The target is an antibiotic biosynthesis monooxygenase from Paracoccaceae.

Target sequence: MIHEVAAIQIKPEAGILFERAFLRAVPLFERAKGCRFIRLERSVEDPLRYLIVIGWDMIEDHVSGFRSSEDYGRWRDLVGDLFAAPPLVDHTEVIVAYSLKDIG

Starting binder: SIAALEAERRAVQAEMARVERKRQPVRRRFEAIRNSGLGGSPAGKARMAALNRIIVAYLVRNSRLGNRDDQLEWQIELAQ

All structures and changes in binding described here are computed, and none has been checked by measurement.

## Mutant 1

The starting binder, the first template, receives I55M/L59F/D70N, all in helix 2. Binder I55 grazes target E60, and L59 rests on target E60 and V63. Binder D70 forms salt bridges with target R67 and R76, hydrogen-bonds to Y72 and lies against P87.

Relative to the template, predicted binding deteriorates. No reliable bound structure emerges. Removing the charge that pairs with the target's arginines is a plausible cause, though the other replacements may contribute.

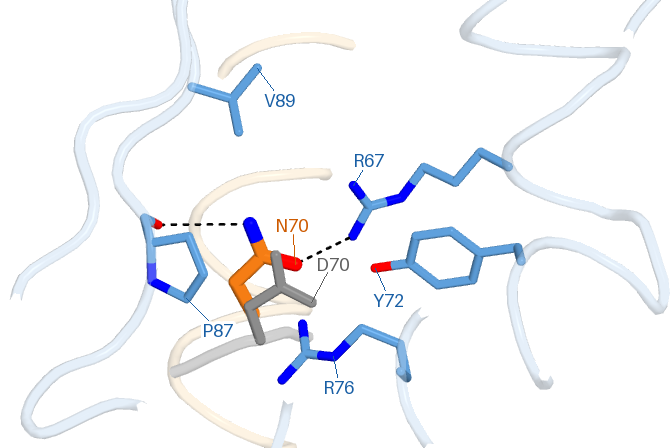
D70N near target R67, Y72, R76 and P87, with the old side chain gray, the new one orange and target residues blue. These views use one predicted model apiece and draw its polar contacts as dashes; the description keeps to bonds found in a majority of the models.

## Mutant 2

In R27F/L59I/N62G, the binder's R27, on helix 1, is salt-bridged to target E60. Its L59 sits against target E60 and V63, and its N62 brushes V63.

The computed binding call is a loss, and the mutant cannot be placed with confidence. Phenylalanine cannot pair with a carboxylate and glycine tends to loosen a helix, so either may be responsible.

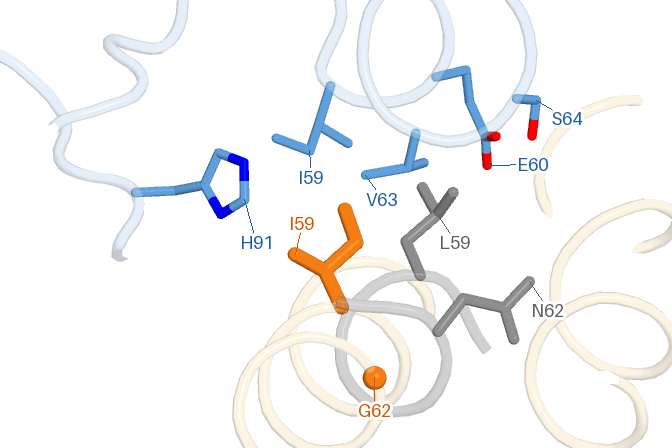
L59I and N62G beside target I59, E60, V63 and S64.

## Mutant 3

R27Q/L59D/D69I again replaces binder R27 and L59, both in contact with target E60, along with D69, which pairs with target R67.

The binder is predicted to end up binding worse. Its position is uncertain, but the chemistry suggests a reason: the salt-bridging charges are gone, and a new acid lands near the target's acidic E60.

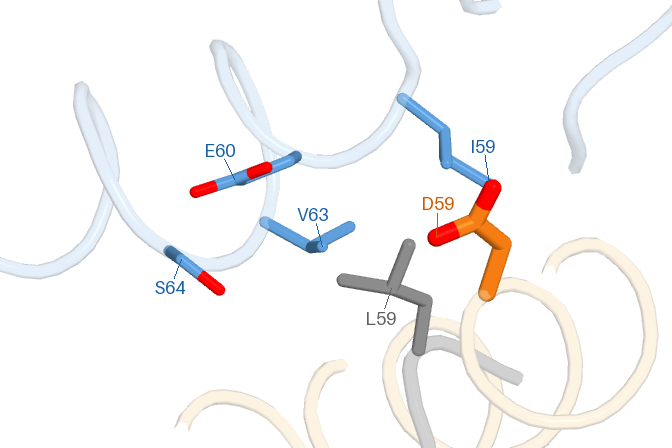
L59D with target I59, E60, V63 and S64.

## Mutant 4

I55V/S63T/W74F spans helix 2. Binder I55 just reaches target E60, S63 lightly touches target V63, V89 and H91, and W74 covers the target's A84, A85 and P86 loop.

With these replacements, affinity is expected to rise sharply, and this mutant becomes the template. Binder V55 now nestles against target E60, T63 meets target H91, and F74 keeps the loop contacts. Threonine's extra methyl and the smaller valine and phenyl groups may let the helix seat more closely, but their shares cannot be separated.

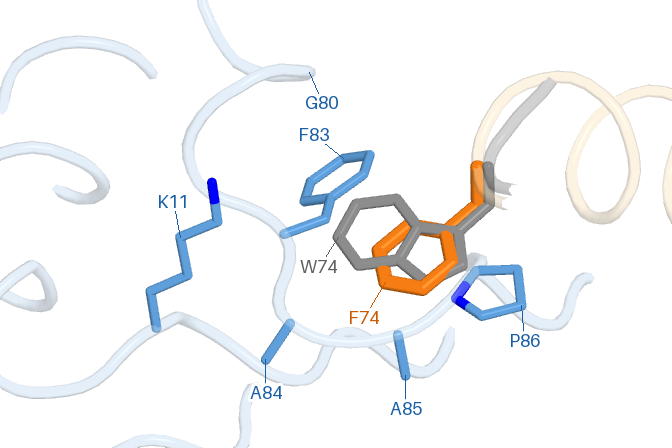
W74F against target F83, A84, A85 and P86.

## Mutant 5

N35D/L59A alters binder N35, a helix 1 residue with no lasting target contact, and L59, which in this template leans on target I59, E60 and V63.

Modelled binding improves over the template, and both replacements are carried forward. Binder A59 touches only target I59, D35 stays out of contact, and binder E20 no longer presses against target S64. A small residue at 59 may ease the approach of the helix, though the reduced contacts do not themselves explain the gain.

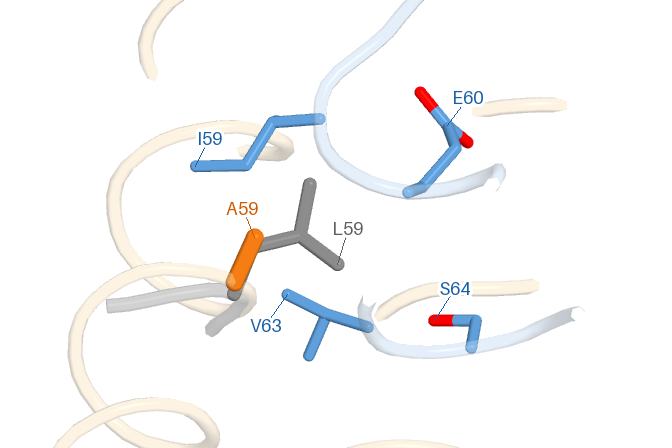
L59A facing target I59, E60, V63 and S64.

## Mutant 6

Next is R23E/V55I. Binder R23, in helix 1, lies along target E60, forms a salt bridge with it and hydrogen-bonds to target S64. Binder V55 also rests on E60.

The predicted call against the target is a loss. Binder I55 keeps its contact, but E23 puts negative charge beside target E60. Binder E20 trades its hydrogen bond to target S64 for simple contact, and F30 reaches target M58. Repulsion probably contributes in this binding arrangement.

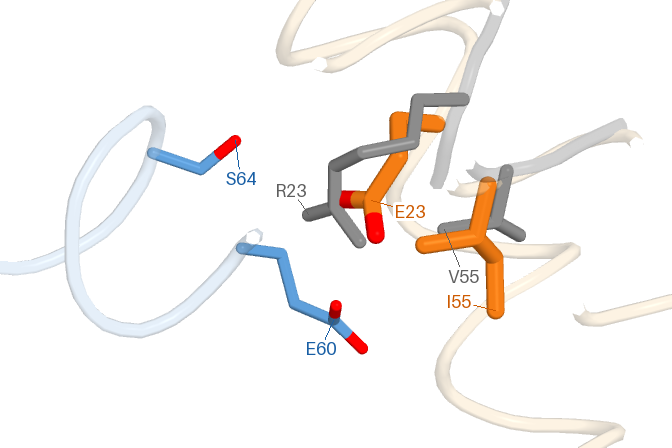
R23E and V55I near target E60 and S64.

## Mutant 7

D69F/Q71F/F74W changes the far end of helix 2. Binder D69 pairs with target R67, Q71 touches target P86, and F74 lies over target A84 through P86.

In the model, the binder ends up binding worse. F71 and W74 preserve the loop contacts, but F69 hardly reaches target R67, and binder E73 loses its salt bridge to target R76. Added aromatic surface apparently does not compensate for the lost charge pairing.

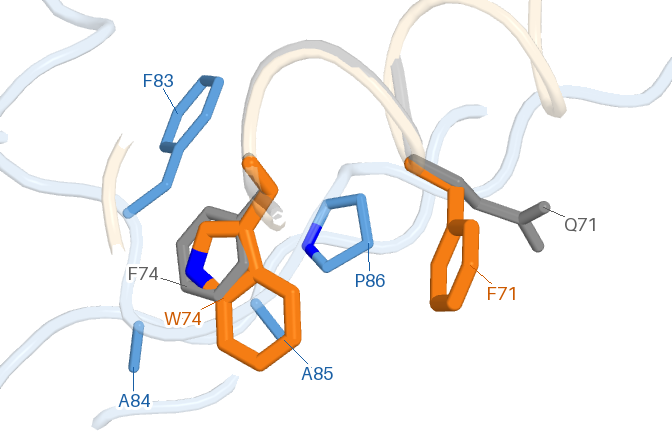
F74W and Q71F along target F83, A84, A85 and P86.

## Mutant 8

In N67Q/D69E/F74T, binder N67 lies against the target strand at L88 and V89 and hydrogen-bonds to the V89 backbone. Binder D69 pairs with target R67, and F74 covers the target loop.

Should the binder carry these, its predicted affinity falls steeply. No dependable complex results. The longer side chains at 67 and 69 may misplace their polar groups, and threonine offers the loop much less surface than a ring.

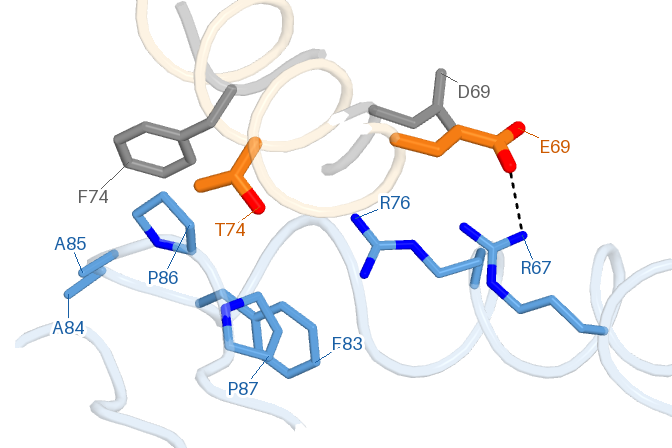
F74T and D69E with target R67, R76 and the stretch from F83 to P87.

## Mutant 9

E20K/A59V replaces binder E20, a helix 1 residue hydrogen-bonded to target S64, and A59, which touches target I59.

Compared with the template, computed binding deteriorates greatly, and the binding arrangement is unresolved. Lysine cannot accept a hydrogen bond as glutamate does, and branched valine may crowd the site. Either could matter.

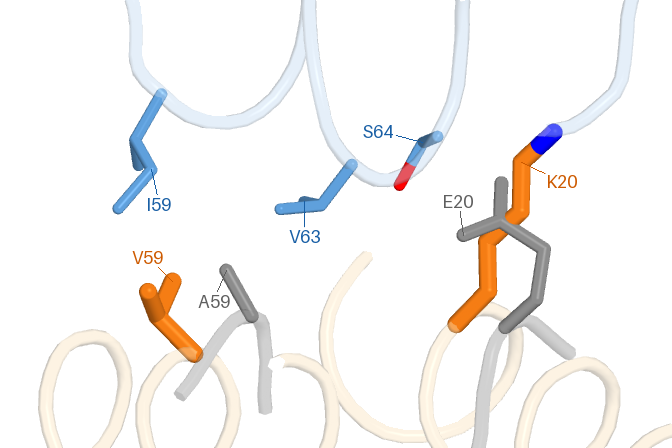
A59V and E20K near target I59, V63 and S64.

## Mutant 10

R23S/T63I/N67F involves both helices. Binder R23 engages target E60 and S64, T63 sits on target V89 and H91, and N67 contacts target L88 and V89, including the V89 backbone.

The modelled call is a large loss, with no trustworthy placement. Serine cannot form the salt bridge, and phenylalanine cannot make asparagine's hydrogen bond, so the mutant probably sheds polar anchors on both helices.

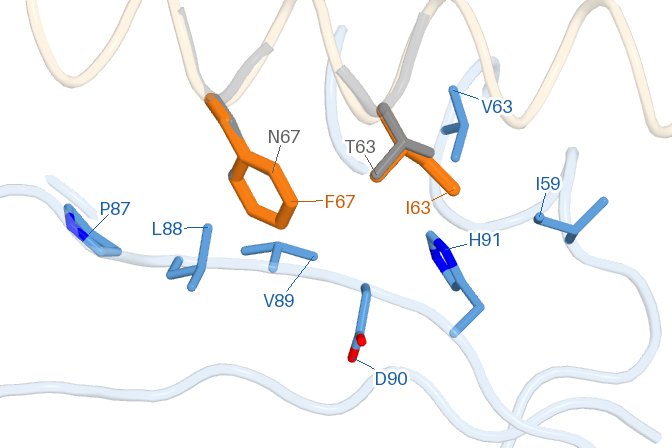
T63I and N67F, laid onto the template's pose, near target V63 and P87 through H91.

## Mutant 11

For V55I/G66A/F74W, the binder's V55 rests on target E60, its G66 skims target R67, and its F74 lies on the target loop.

The binder is expected to bind worse. I55 and W74 keep the same partners, while A66 presses against target R67 and binder D69 loses its salt bridge to that arginine. The added methyl may nudge R67 aside, although the two larger side chains could also play a part.

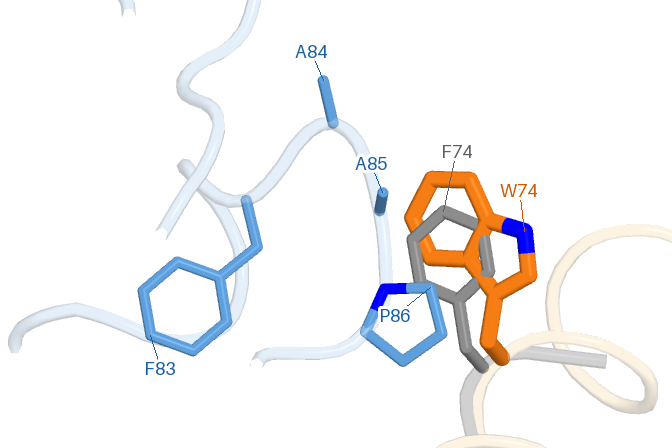
F74W over target F83, A84, A85 and P86.

## Mutant 12

R27H/D69N replaces binder R27, which lies against and pairs with target E60, and binder D69, the partner of target R67.

With this pair, predicted affinity drops sharply. H27 only grazes target M58 and E60, and N69 has no persistent contact. Binder R23 also loses its bridge to target E60, and D70 leaves target P87. The binder's G66 backbone gains a hydrogen bond to target R67, but this seems a poor substitute for the charges.

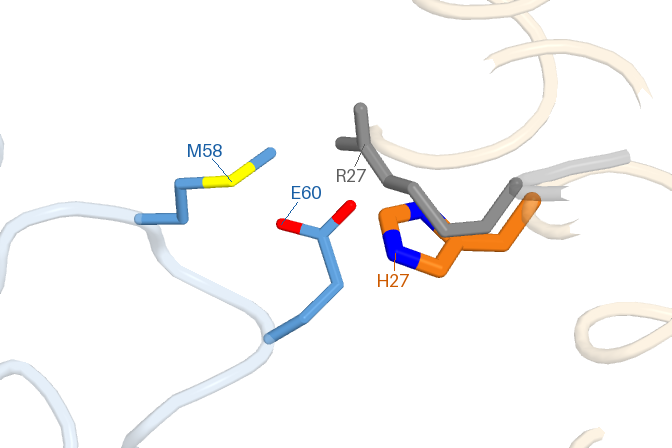
R27H beside target M58 and E60.

## Mutant 13

In R23L/A59L/F74N, binder R23 holds target E60 and S64, A59 meets target I59, and F74 spans target A84 through P86.

Against the template, predicted binding deteriorates severely, and the model finds no convincing complex. Leucine at 23 offers no polar group, while asparagine at 74 likely suits the nonpolar loop poorly.

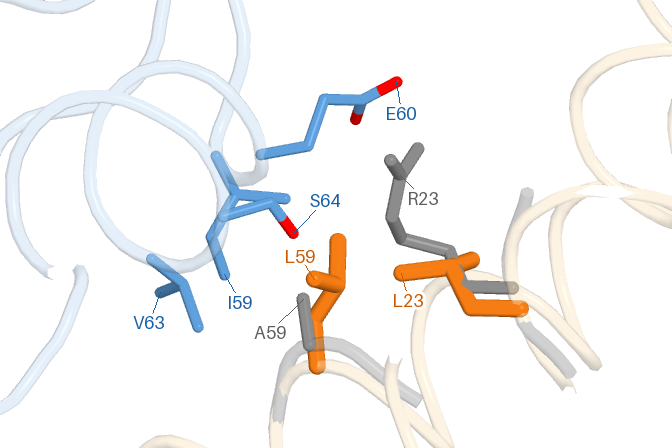
A59L and R23L near target I59, E60, V63 and S64.

## Mutant 14

V55P/D69Y alters two helix 2 residues: V55, in contact with target E60, and D69, salt-bridged to target R67.

The computed call is a heavy loss. P55 has no stable contact, Y69 scarcely reaches target R67, and the binder shifts. Its R27 leaves target E60 for D61 and S64, with E20 also settling against S64. Binder R23 loses its hydrogen bond to S64, and A59 parts from target I59. Proline may distort the helix, compounding the missing salt bridge.

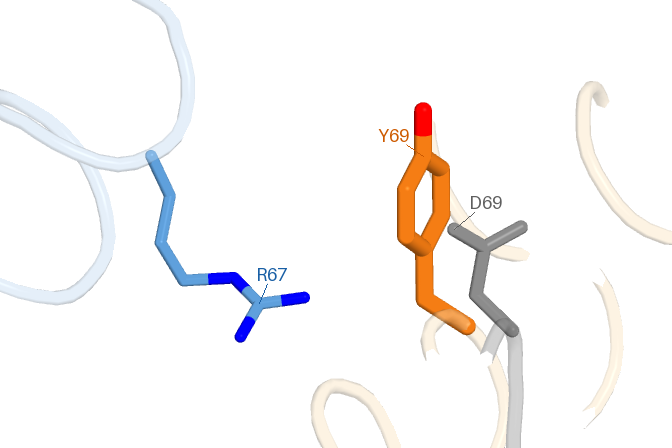
D69Y next to target R67.

## Mutant 15

R23D/A59L replaces binder R23, which bonds to target E60 and S64, and A59, which rests on target I59.

The binder is predicted to bind about as well as before, and the template is kept. It repositions: D23 hydrogen-bonds to target S64, L59 meets target M58 and H91, and binder F30 and E31 reach target I59. Binder R27 swaps its E60 salt bridge for a hydrogen bond to the target's M58 backbone, and E20 releases target S64. The new arrangement may offset these losses, so neither R23 nor A59 appears indispensable.

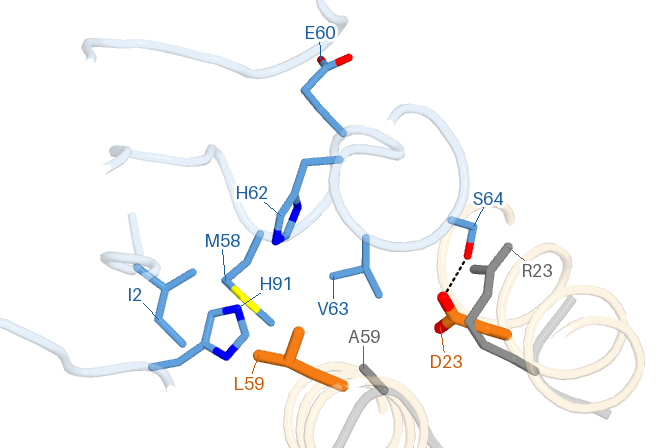
A59L and R23D among target M58, E60, V63, S64 and H91.

## Mutant 16

E20D/E31D shortens two acids in helix 1. Binder E20 hydrogen-bonds to target S64, while E31 has no regular partner.

Should the binder carry both, its affinity is expected to rise, and this becomes the template. D20 retains the S64 bond and D31 remains out of contact. The binder's G66 backbone now hydrogen-bonds to target R67, while T63 loses touch with target V89. A shorter acid may hold S64 with less flexibility, but the two replacements are not tested separately.

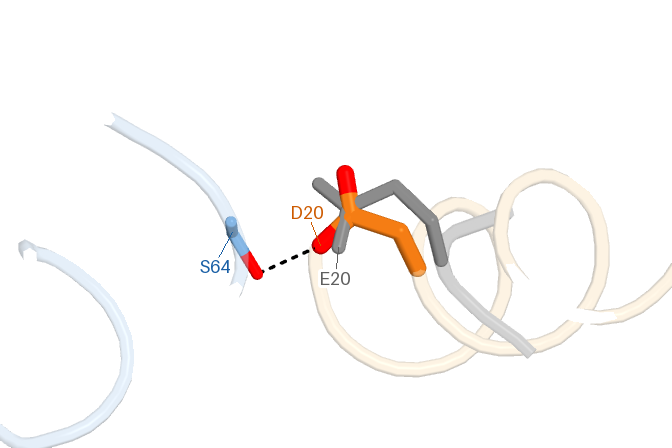
E20D at target S64.

## Mutant 17

In A59V/N62R, binder A59 contacts target I59, and N62 lightly brushes target V63.

Modelled binding deteriorates markedly from the template. V59 touches target I59 and E60, while R62 lies against target V63 and hydrogen-bonds to its backbone and to S68. These added contacts do not explain the result. Valine at 59 also appears in mutant 9, and may fit poorly.

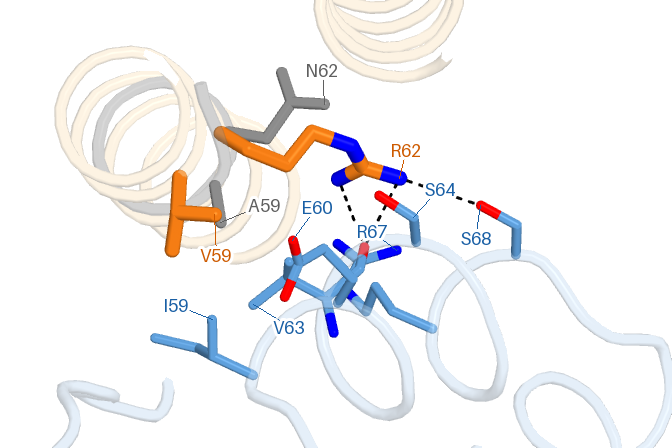
N62R and A59V with target I59, E60, V63, S64, R67 and S68.

## Mutant 18

D20Y/Q71F replaces binder D20, hydrogen-bonded to target S64, and Q71, which lies against target P86.

The predicted call is a large loss. Y20 leans on S64 without the hydrogen bond, and F71 makes only glancing contact with P86. Binder R27 gains contact with target M58 and E60, and N62 with target V63. The missing hydrogen bond and looser loop contact probably outweigh these additions.

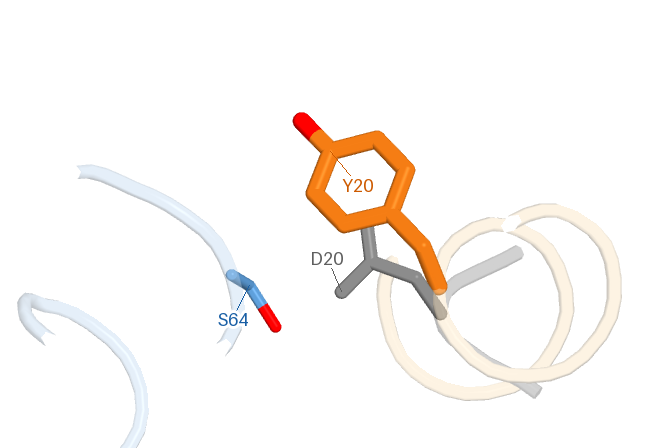
D20Y beside target S64.

## Mutant 19

R28A/A57P changes binder R28 in helix 1 and A57 in helix 2, neither in sustained contact with the target.

The binder ends up binding far worse in the prediction. Neither new residue engages the target, yet binder R27 loses its bridge to target E60 and F30 meets target M58. Binder D20 and D31 approach the like charges of target E60 and D61, respectively. The effect looks indirect, perhaps from proline bending helix 2 or from the loss of positive charge.

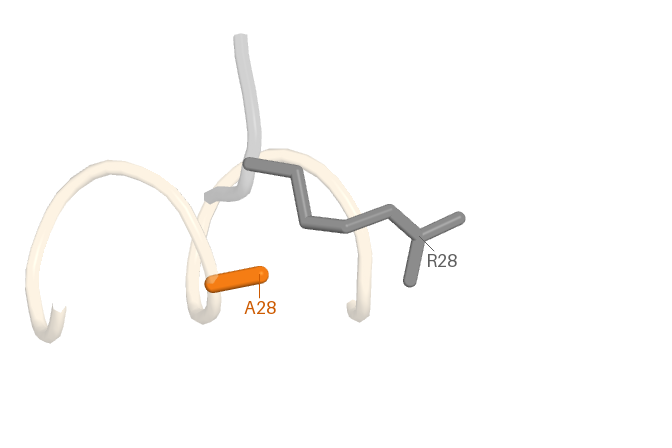
R28A, with no target residue close enough to be drawn.

## The final design

The best design is mutant 16, which carries E20D/E31D/N35D/I55V/L59A/S63T/W74F and is predicted to bind far better than the start, with a confidently modelled interface.

Final binder: SIAALEAERRAVQAEMARVDRKRQPVRRRFDAIRDSGLGGSPAGKARMAALNRIVVAYAVRNTRLGNRDDQLEFQIELAQ

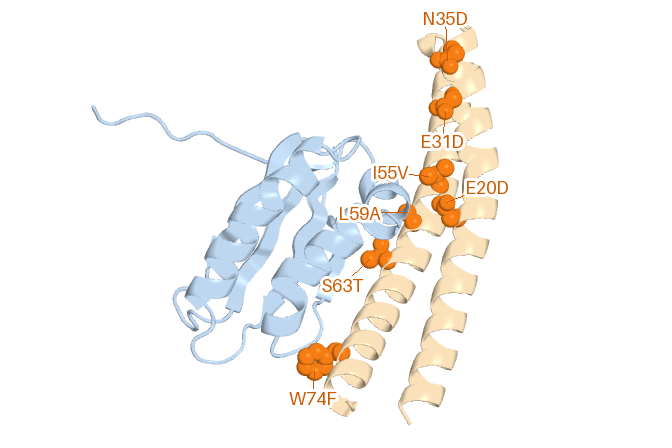
The final complex, with the target pale blue, the binder pale orange and side chains that differ from the start as orange spheres.

## What the target wants

The predictions favor complementary charges on both helices. Binder R23 and R27 pair with target E60, and a hydrogen-bonding acid at 20, preferably aspartate, meets target S64. On helix 2, D69, D70 and E73 pair with target R67 and R76, with D70 also bonding to target Y72. Every mutant that replaces D69 fares worse, though none changes it alone.

Between these charged regions, the models favor compact binder residues: valine at 55, alanine at 59 against target I59, threonine at 63 against target H91, and glycine at 66 beside target R67. Asparagine at 67 bonds to the target's V89 backbone. The target's A84 to P86 loop appears best served by phenylalanine at 74, with glutamine at 71 alongside. Binder E77 remains near the like charge of target D81, an untested mismatch.

The predictions argue against proline within helix 2, small polar residues at 74, and aromatic rings in place of the polar anchors. Acids near target E60 are also disfavored unless the binder can reposition. Since replacements are always tested in groups, these preferences are inferences, and added contacts alone do not ensure better predicted binding.